The target is CTP synthase from Bifidobacterium.

Target sequence: MTAAAVYGINTATRHMDLIHIRTIDNRHVHDYGKVRHHHIRDDRFEMVDGVRVTPLPRTVFDCARKQSFPDALAVIEAVLRERVMSKDELERCFESLPGWNKDVALRALAPATGDTENGGEAYALGVMLEERFAMPLLQEPIVDPYNACTVYRVDFAWRDEHGGLIVAELDGRVKYKDRSMFRNGNLSETIIAEKEREERIRLVVKGMVRFSFREALERAQLVRKLESIGVPRSM

Starting nanobody, numbered sequentially along the chain: QVQLVESGGGLVQAGDSLRLSCAASGRTFRLFGMGWFRQAPGKERERVASINLISGSTDYADSVKGRFTISRDNAKRTLYLQMNTLKPEDTAVYYCAAESWSGQTYWGQGTQVTVSS

The two are predicted to dock like this:
Amino acid sequence: MTAAAVYGINTATRHMDLIHIRTIDNRHVHDYGKVRHHHIRDDRFEMVDGVRVTPLPRTVFDCARKQSFPDALAVIEAVLRERVMSKDELERCFESLPGWNKDVALRALAPATGDTENGGEAYALGVMLEERFAMPLLQEPIVDPYNACTVYRVDFAWRDEHGGLIVAELDGRVKYKDRSMFRNGNLSETIIAEKEREERIRLVVKGMVRFSFREALERAQLVRKLESIGVPRSM
Amino acid sequence: QVQLVESGGGLVQAGDSLRLSCAASGRTFRLFGMGWFRQAPGKERERVASINLISGSTDYADSVKGRFTISRDNAKRTLYLQMNTLKPEDTAVYYCAAESWSGQTYWGQGTQVTVSS
Repeated sequence: MTAAAVYGINTATRHMDLIHIRTIDNRHVHDYGKVRHHHIRDDRFEMVDGVRVTPLPRTVFDCARKQSFPDALAVIEAVLRERVMSKDELERCFESLPGWNKDVALRALAPATGDTENGGEAYALGVMLEERFAMPLLQEPIVDPYNACTVYRVDFAWRDEHGGLIVAELDGRVKYKDRSMFRNGNLSETIIAEKEREERIRLVVKGMVRFSFREALERAQLVRKLESIGVPRSM
Repeated sequence: QVQLVESGGGLVQAGDSLRLSCAASGRTFRLFGMGWFRQAPGKERERVASINLISGSTDYADSVKGRFTISRDNAKRTLYLQMNTLKPEDTAVYYCAAESWSGQTYWGQGTQVTVSS
């Protein structure tokens, strides 16, 4: 558990152990948006609520440079999403900070926007990019074909060579299992609305797949799904 | 922001080998991919080989698979194309290319490779 977990999730959050426990409780969707603790011998520390932590830019840098690309991207996305630091601020800090694998951290920062909605989406984006799929449009609006005032936002979208839209979405399993997320506590209405949303989206896109976070972790099935709907490759 | 300079082209005989180099300068950490393209007279530019700068994975056109090898040296910021068992049909201007996350594509000026029978 690291200072990044203390800063990146909650800027006022205290104590690494408390954040670590919450991260473990949400492990399979958000584990990779939280950074594991690292002891950095030559780091300068500062005190946050009585806990010794490294300064945030150093903490994010050390976490990013020591992890896989999807994990590093997820950490950076969490920081940007919470508006703790801007991308330009992080870039300047990464360029100036010493450490091995500086290129690893900078390469993970380069595609980051803060536009993914959660750690699971950020991790999945990292896998897509590492597997040489083109950079997707994030949270792309799709106008309901039957109601121009209704707009759906899809997690990942691409345009094919003919301008057609191809969509991939991370399966929100938590929506169906956590009753606290249901409006008025009606599971059936939530499932029906989600099915209707998917039907409306499929009317206007060239292809659509849904994938689980496990499929992103395991890669092969996510890759096959993206290939099956013709997601364009990057260089 | 990023500049690409090719070298290593020339005239060789069929069956020979040649190694192309592409020196990259500027903010190269913003790139996610690099590759080699070629254009023969009267033909469209085609992808020859590419490398993903995040994972290091590579991809090749079918016409060069098994004969050409793309690689890079991060310390020197240099991309290479080792071309073995060259054929007259490999004659073309070879271009180094790079693509950034912003969608910007960078091209070198090209280097001529000519393979005689």

Every structure and outcome described here is a computed prediction, with no experiment to confirm it.

What happens when the starting nanobody receives F32N/W101L? Its Phe32, in CDR1, rests against the target's Ser234, while Trp101, in CDR3, lies on the target's Ala110, Pro111 and Leu129.

Predicted affinity decreases. The candidate cannot be placed reliably on the target, so its new contacts are unknown. Losing two aromatic side chains probably removes useful nonpolar surface, but neither substitution can be blamed individually.

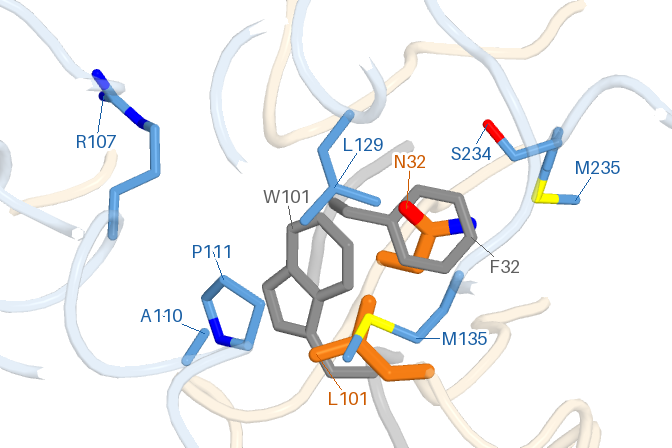
F32N/W101L is shown near target residues including Ala110, Pro111, Leu129 and Ser234, with old side chains in gray, new ones in orange and the target's residues in blue. These views use one predicted model apiece and draw its polar contacts as dashes; the text follows the consensus of the predictions, so the two can differ.

How does T28M fare, given that Thr28 in CDR1 only grazes the target's Arg107?

The ranking is essentially unchanged, and the starting design remains the current lead. Methionine makes the same marginal contact, which suggests that a longer side chain finds little to engage here.

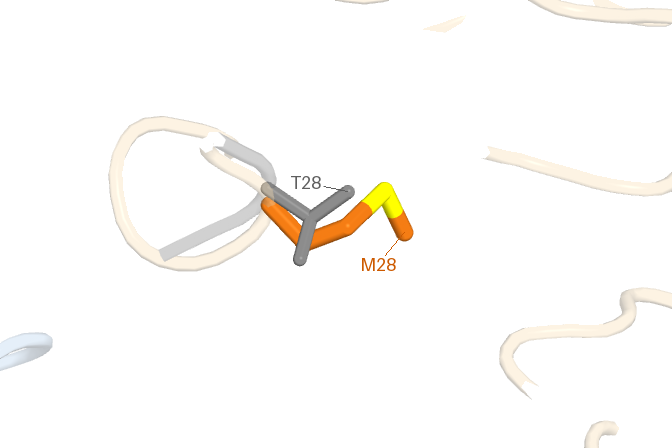
T28M is shown with no target residue near enough to be drawn.

What is the effect of L31I/I54V? Leu31 in CDR1 hydrogen-bonds through its backbone to the target's Arg107, and Ile54 in CDR2 sits against the target's Phe69 and Glu130.

The calculation disfavors the pair and yields no dependable binding geometry. Although both substitutions look conservative, branching next to the backbone at 31 could alter the loop's shape, and valine at 54 has less reach. Either or both could be responsible.

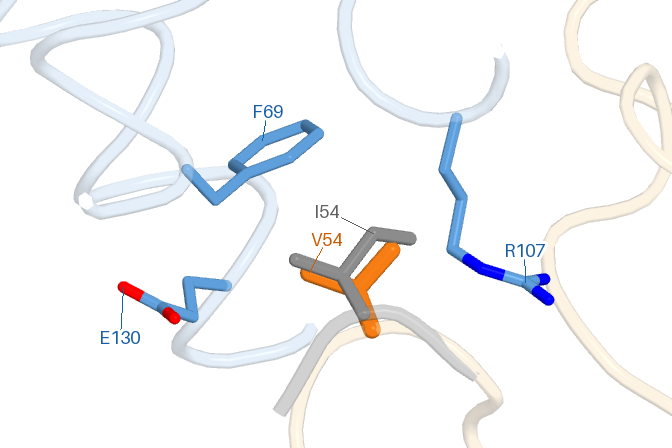
I54V is shown beside the target's Phe69, Arg107 and Glu130.

Does S50T make a difference? Ser50 in CDR2 is only just within reach of the target's Arg132 and Met235.

This candidate ranks about level with the current lead and is not kept. Thr50 settles against the target's Met235, while the binder's Ser55 loses its packing against the target's Glu130. The gain and loss may offset each other.

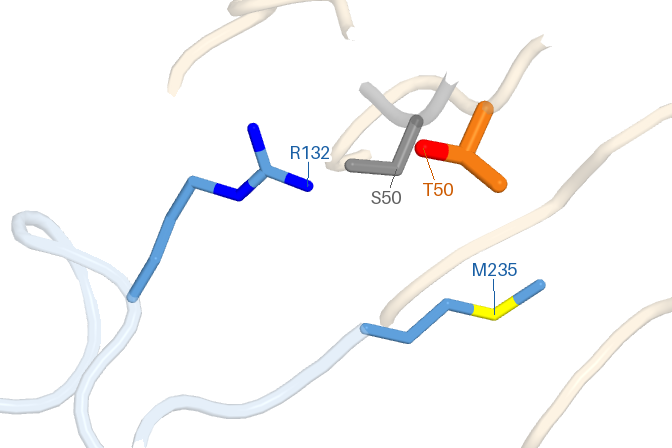
S50T is shown with the target's Arg132 and Met235.

What follows from S55I? Ser55 in CDR2 lies against the target's Glu130 and forms a hydrogen bond to its backbone.

Predicted affinity decreases sharply, and the modelled complex is too uncertain to read contacts from. Isoleucine is bulkier than serine and has no hydroxyl, so it plausibly fits poorly where a small polar group meets the target's main chain.

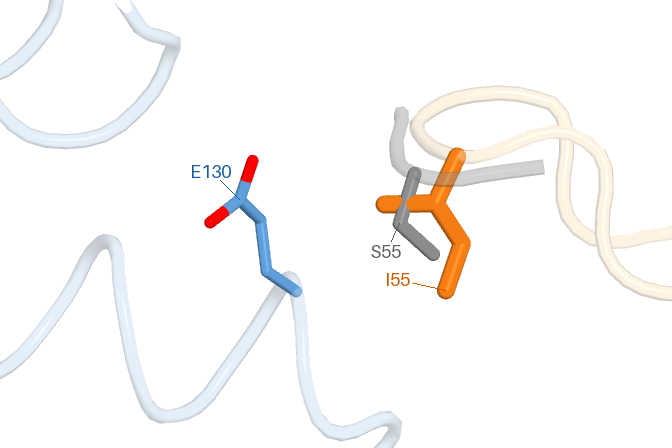
S55I is shown next to the target's Glu130.

Where does R27K rank? Arg27 in CDR1 forms salt bridges with Glu91 and Glu95 on a target helix.

It ranks higher and becomes the current lead. Lys27 keeps the positive charge and pairs with the same glutamates, so the contacts do not explain the gain.

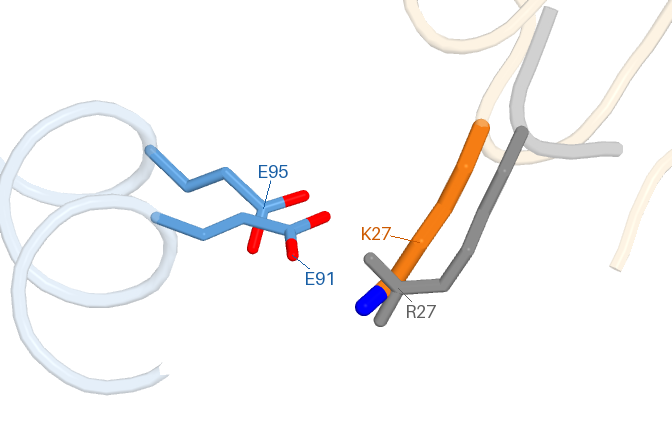
R27K is shown with the target's Glu91 and Glu95.

With Lys27 in place, how does E99L compare? Glu99 in CDR3 rests against the target's Met235.

The substitution is disfavored by the calculation. Leu99 still touches Met235, and leucine would seem a natural partner for methionine. The decrease suggests that glutamate's polar end contributes something that nonpolar contact cannot replace.

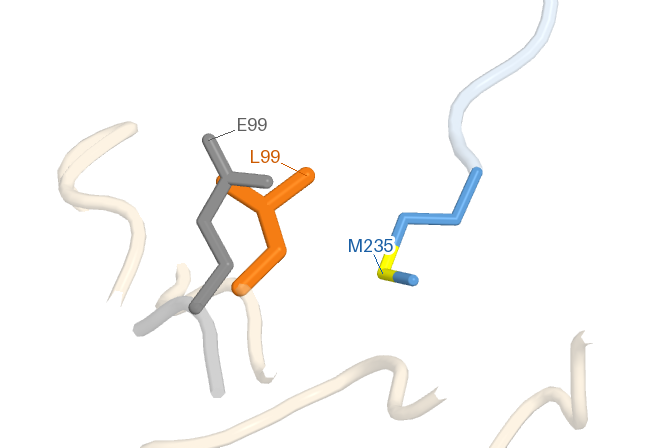
E99L is shown beside the target's Met235.

What does R30L/I54N do to the current lead? Arg30 in CDR1 makes a salt bridge with the target's Glu91, and Ile54 in CDR2 contacts the target's Phe69 and Glu130.

The candidate ranks far lower, with no trustworthy placement on the target. One substitution removes a charge partner for Glu91, and the other puts a polar amide where a hydrocarbon met an aromatic ring. Both are plausible costs, but their shares cannot be separated.

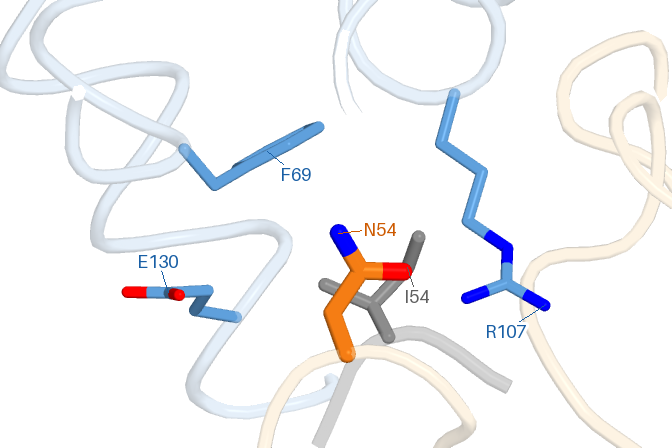
I54N is shown near the target's Phe69, Arg107 and Glu130.

How does the calculation treat F29Y/G33T, both in CDR1? Phe29 lies against the target's Glu91, Glu95 and Leu106, while Gly33 scarcely reaches the target's Met235.

Predicted affinity increases, and this candidate takes over as the current lead. Tyr29 stays against Glu91 and Leu106 and adds hydrogen bonds to Glu91 and Glu95, while Thr33 packs against Met235. Elsewhere, the binder's Asn52 hydrogen-bonds to the backbone of the target's Leu129, its Ile54 reaches the target's Arg107, and its Ser57 backbone bonds to the target's Arg132. A hydroxyl suits the acidic patch, and threonine may fill space that glycine left empty, but neither substitution is tested alone.

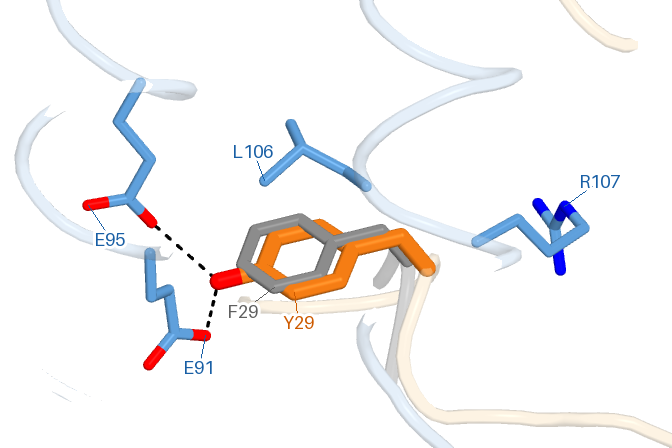
F29Y is shown with the target's Glu91, Glu95, Leu106 and Arg107.

What is the result of S55Q on this design, in which the binder's Ser55 hydrogen-bonds to the backbone of the target's Glu130?

It is strongly disfavored by the calculation. Gln55 keeps that hydrogen bond and also packs against Glu130, but the binder's Ser57 loses its backbone bond to the target's Arg132. Since both isoleucine and glutamine fare badly, size is the likely problem: a larger side chain may displace this part of CDR2 even when it can hydrogen-bond.

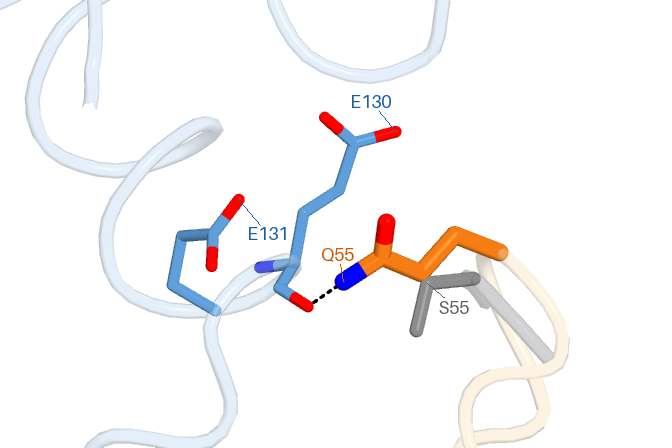
S55Q is shown beside the target's Glu130 and Glu131.

How does W101F change the prediction? In the current lead, Trp101 in CDR3 covers the target's Phe69, Ala110, Pro111 and Leu129.

Predicted affinity increases greatly, making this the current lead. Phe101 keeps Ala110, Pro111 and Leu129, gives up Phe69 and picks up the target's Arg107. Meanwhile, the binder's Ile54 shifts its contact from Arg107 to Leu129. The smaller ring probably fits this mostly nonpolar patch more comfortably while still offering a flat aromatic face.

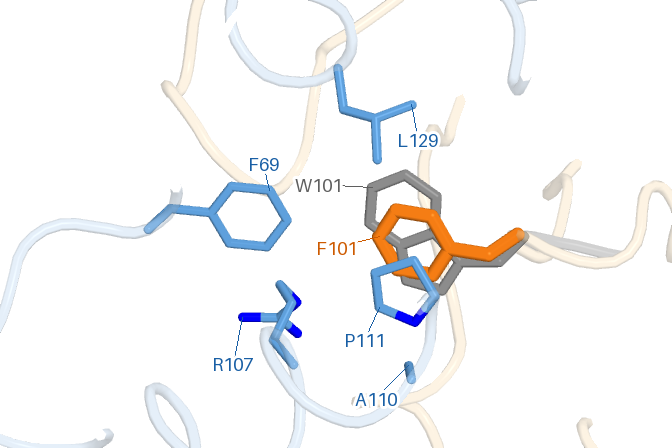
W101F is shown among the target's Phe69, Arg107, Ala110, Pro111 and Leu129.

What comes of L53V/F101L? Leu53 in CDR2 only brushes the target's Arg107, whereas Phe101 in CDR3 lies against the target's Arg107, Ala110, Pro111 and Leu129.

This pair ranks far lower. Val53 remains peripheral, and Leu101 retains only Pro111 and Leu129. The binder's Ile54 moves from Leu129 back to Arg107 and its Ser55 packs against the target's Glu130, but its Ser57 loses a hydrogen bond to the target's Arg132 and its Ala97 loses contact with the target's Met235. Leucine may be too small to span the patch. That fits the earlier candidate with Leu101, although each carries a second substitution that could contribute.

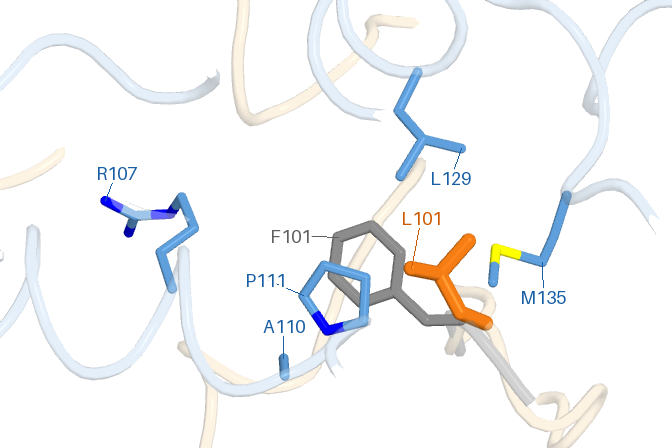
F101L is shown with the target's Arg107, Ala110, Pro111, Leu129 and Met135.

Which way does S57F move the ranking? Ser57 in CDR2 hydrogen-bonds to the target's Arg132.

Predicted affinity decreases. Phe57 lies against Arg132, but the hydrogen bond is gone. Aromatic rings can pair well with arginine, yet here that contact apparently does not make up for losing the small polar partner.

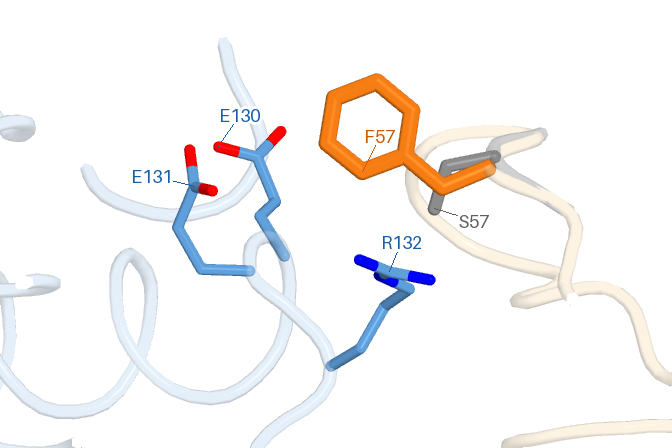
S57F is shown near the target's Glu130, Glu131 and Arg132.

What about T58D? In the current lead, Thr58 in CDR2 makes only glancing contact with the target's Arg132.

The calculation shows no real preference, and the current lead stays. Asp58 is just as marginal and forms no salt bridge, probably because it is not positioned to meet the arginine's charged end.

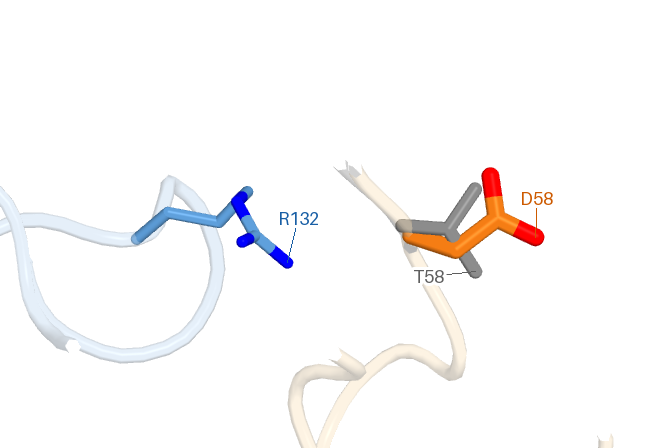
T58D is shown with the target's Arg132.

The best design overall carries R27K/F29Y/G33T/W101F. It ranks far higher than the starting nanobody, and its interface is predicted with confidence.

Final sequence: QVQLVESGGGLVQAGDSLRLSCAASGKTYRLFTMGWFRQAPGKERERVASINLISGSTDYADSVKGRFTISRDNAKRTLYLQMNTLKPEDTAVYYCAAESFSGQTYWGQGTQVTVSS

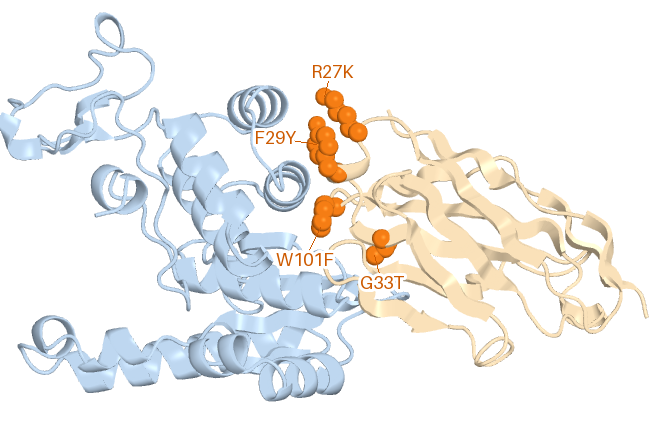
The whole final complex is shown with the target in pale blue, the binder in pale orange and the side chains that differ from the start as orange spheres.

Against this target, the predictions favor positive charges and hydrogen-bond donors facing its Glu91 and Glu95. In the final model, the binder's Lys27 pairs with Glu95, its Arg30 pairs with Glu91, and its Tyr29 hydrogen-bonds to both. The nonpolar surface formed by the target's Phe69, Ala110, Pro111 and Leu129 is covered by the binder's Phe101, Ile54 and Phe32, with phenylalanine clearly preferred to tryptophan at 101.

Along the target's loop and helix end from Leu129 to Arg132, the predictions favor compact polar side chains. The binder's Asn52 and Ser55 bond to the target's backbone, while its Ser57 and Asp59 engage Arg132. The target's Met235 is surrounded by the binder's Thr33, Phe37, Ala97 and Glu99, and its backbone forms hydrogen bonds with the binder's Ser50 and Glu99.

The clearest things to avoid in the binder are larger side chains at 55, phenylalanine at 57 and leucine at 99. Leucine at 101 and changes at 30, 31, 32, 53 and 54 are also disfavored, though only in paired substitutions. The changes tried at 28, 50 and 58 make little predicted difference.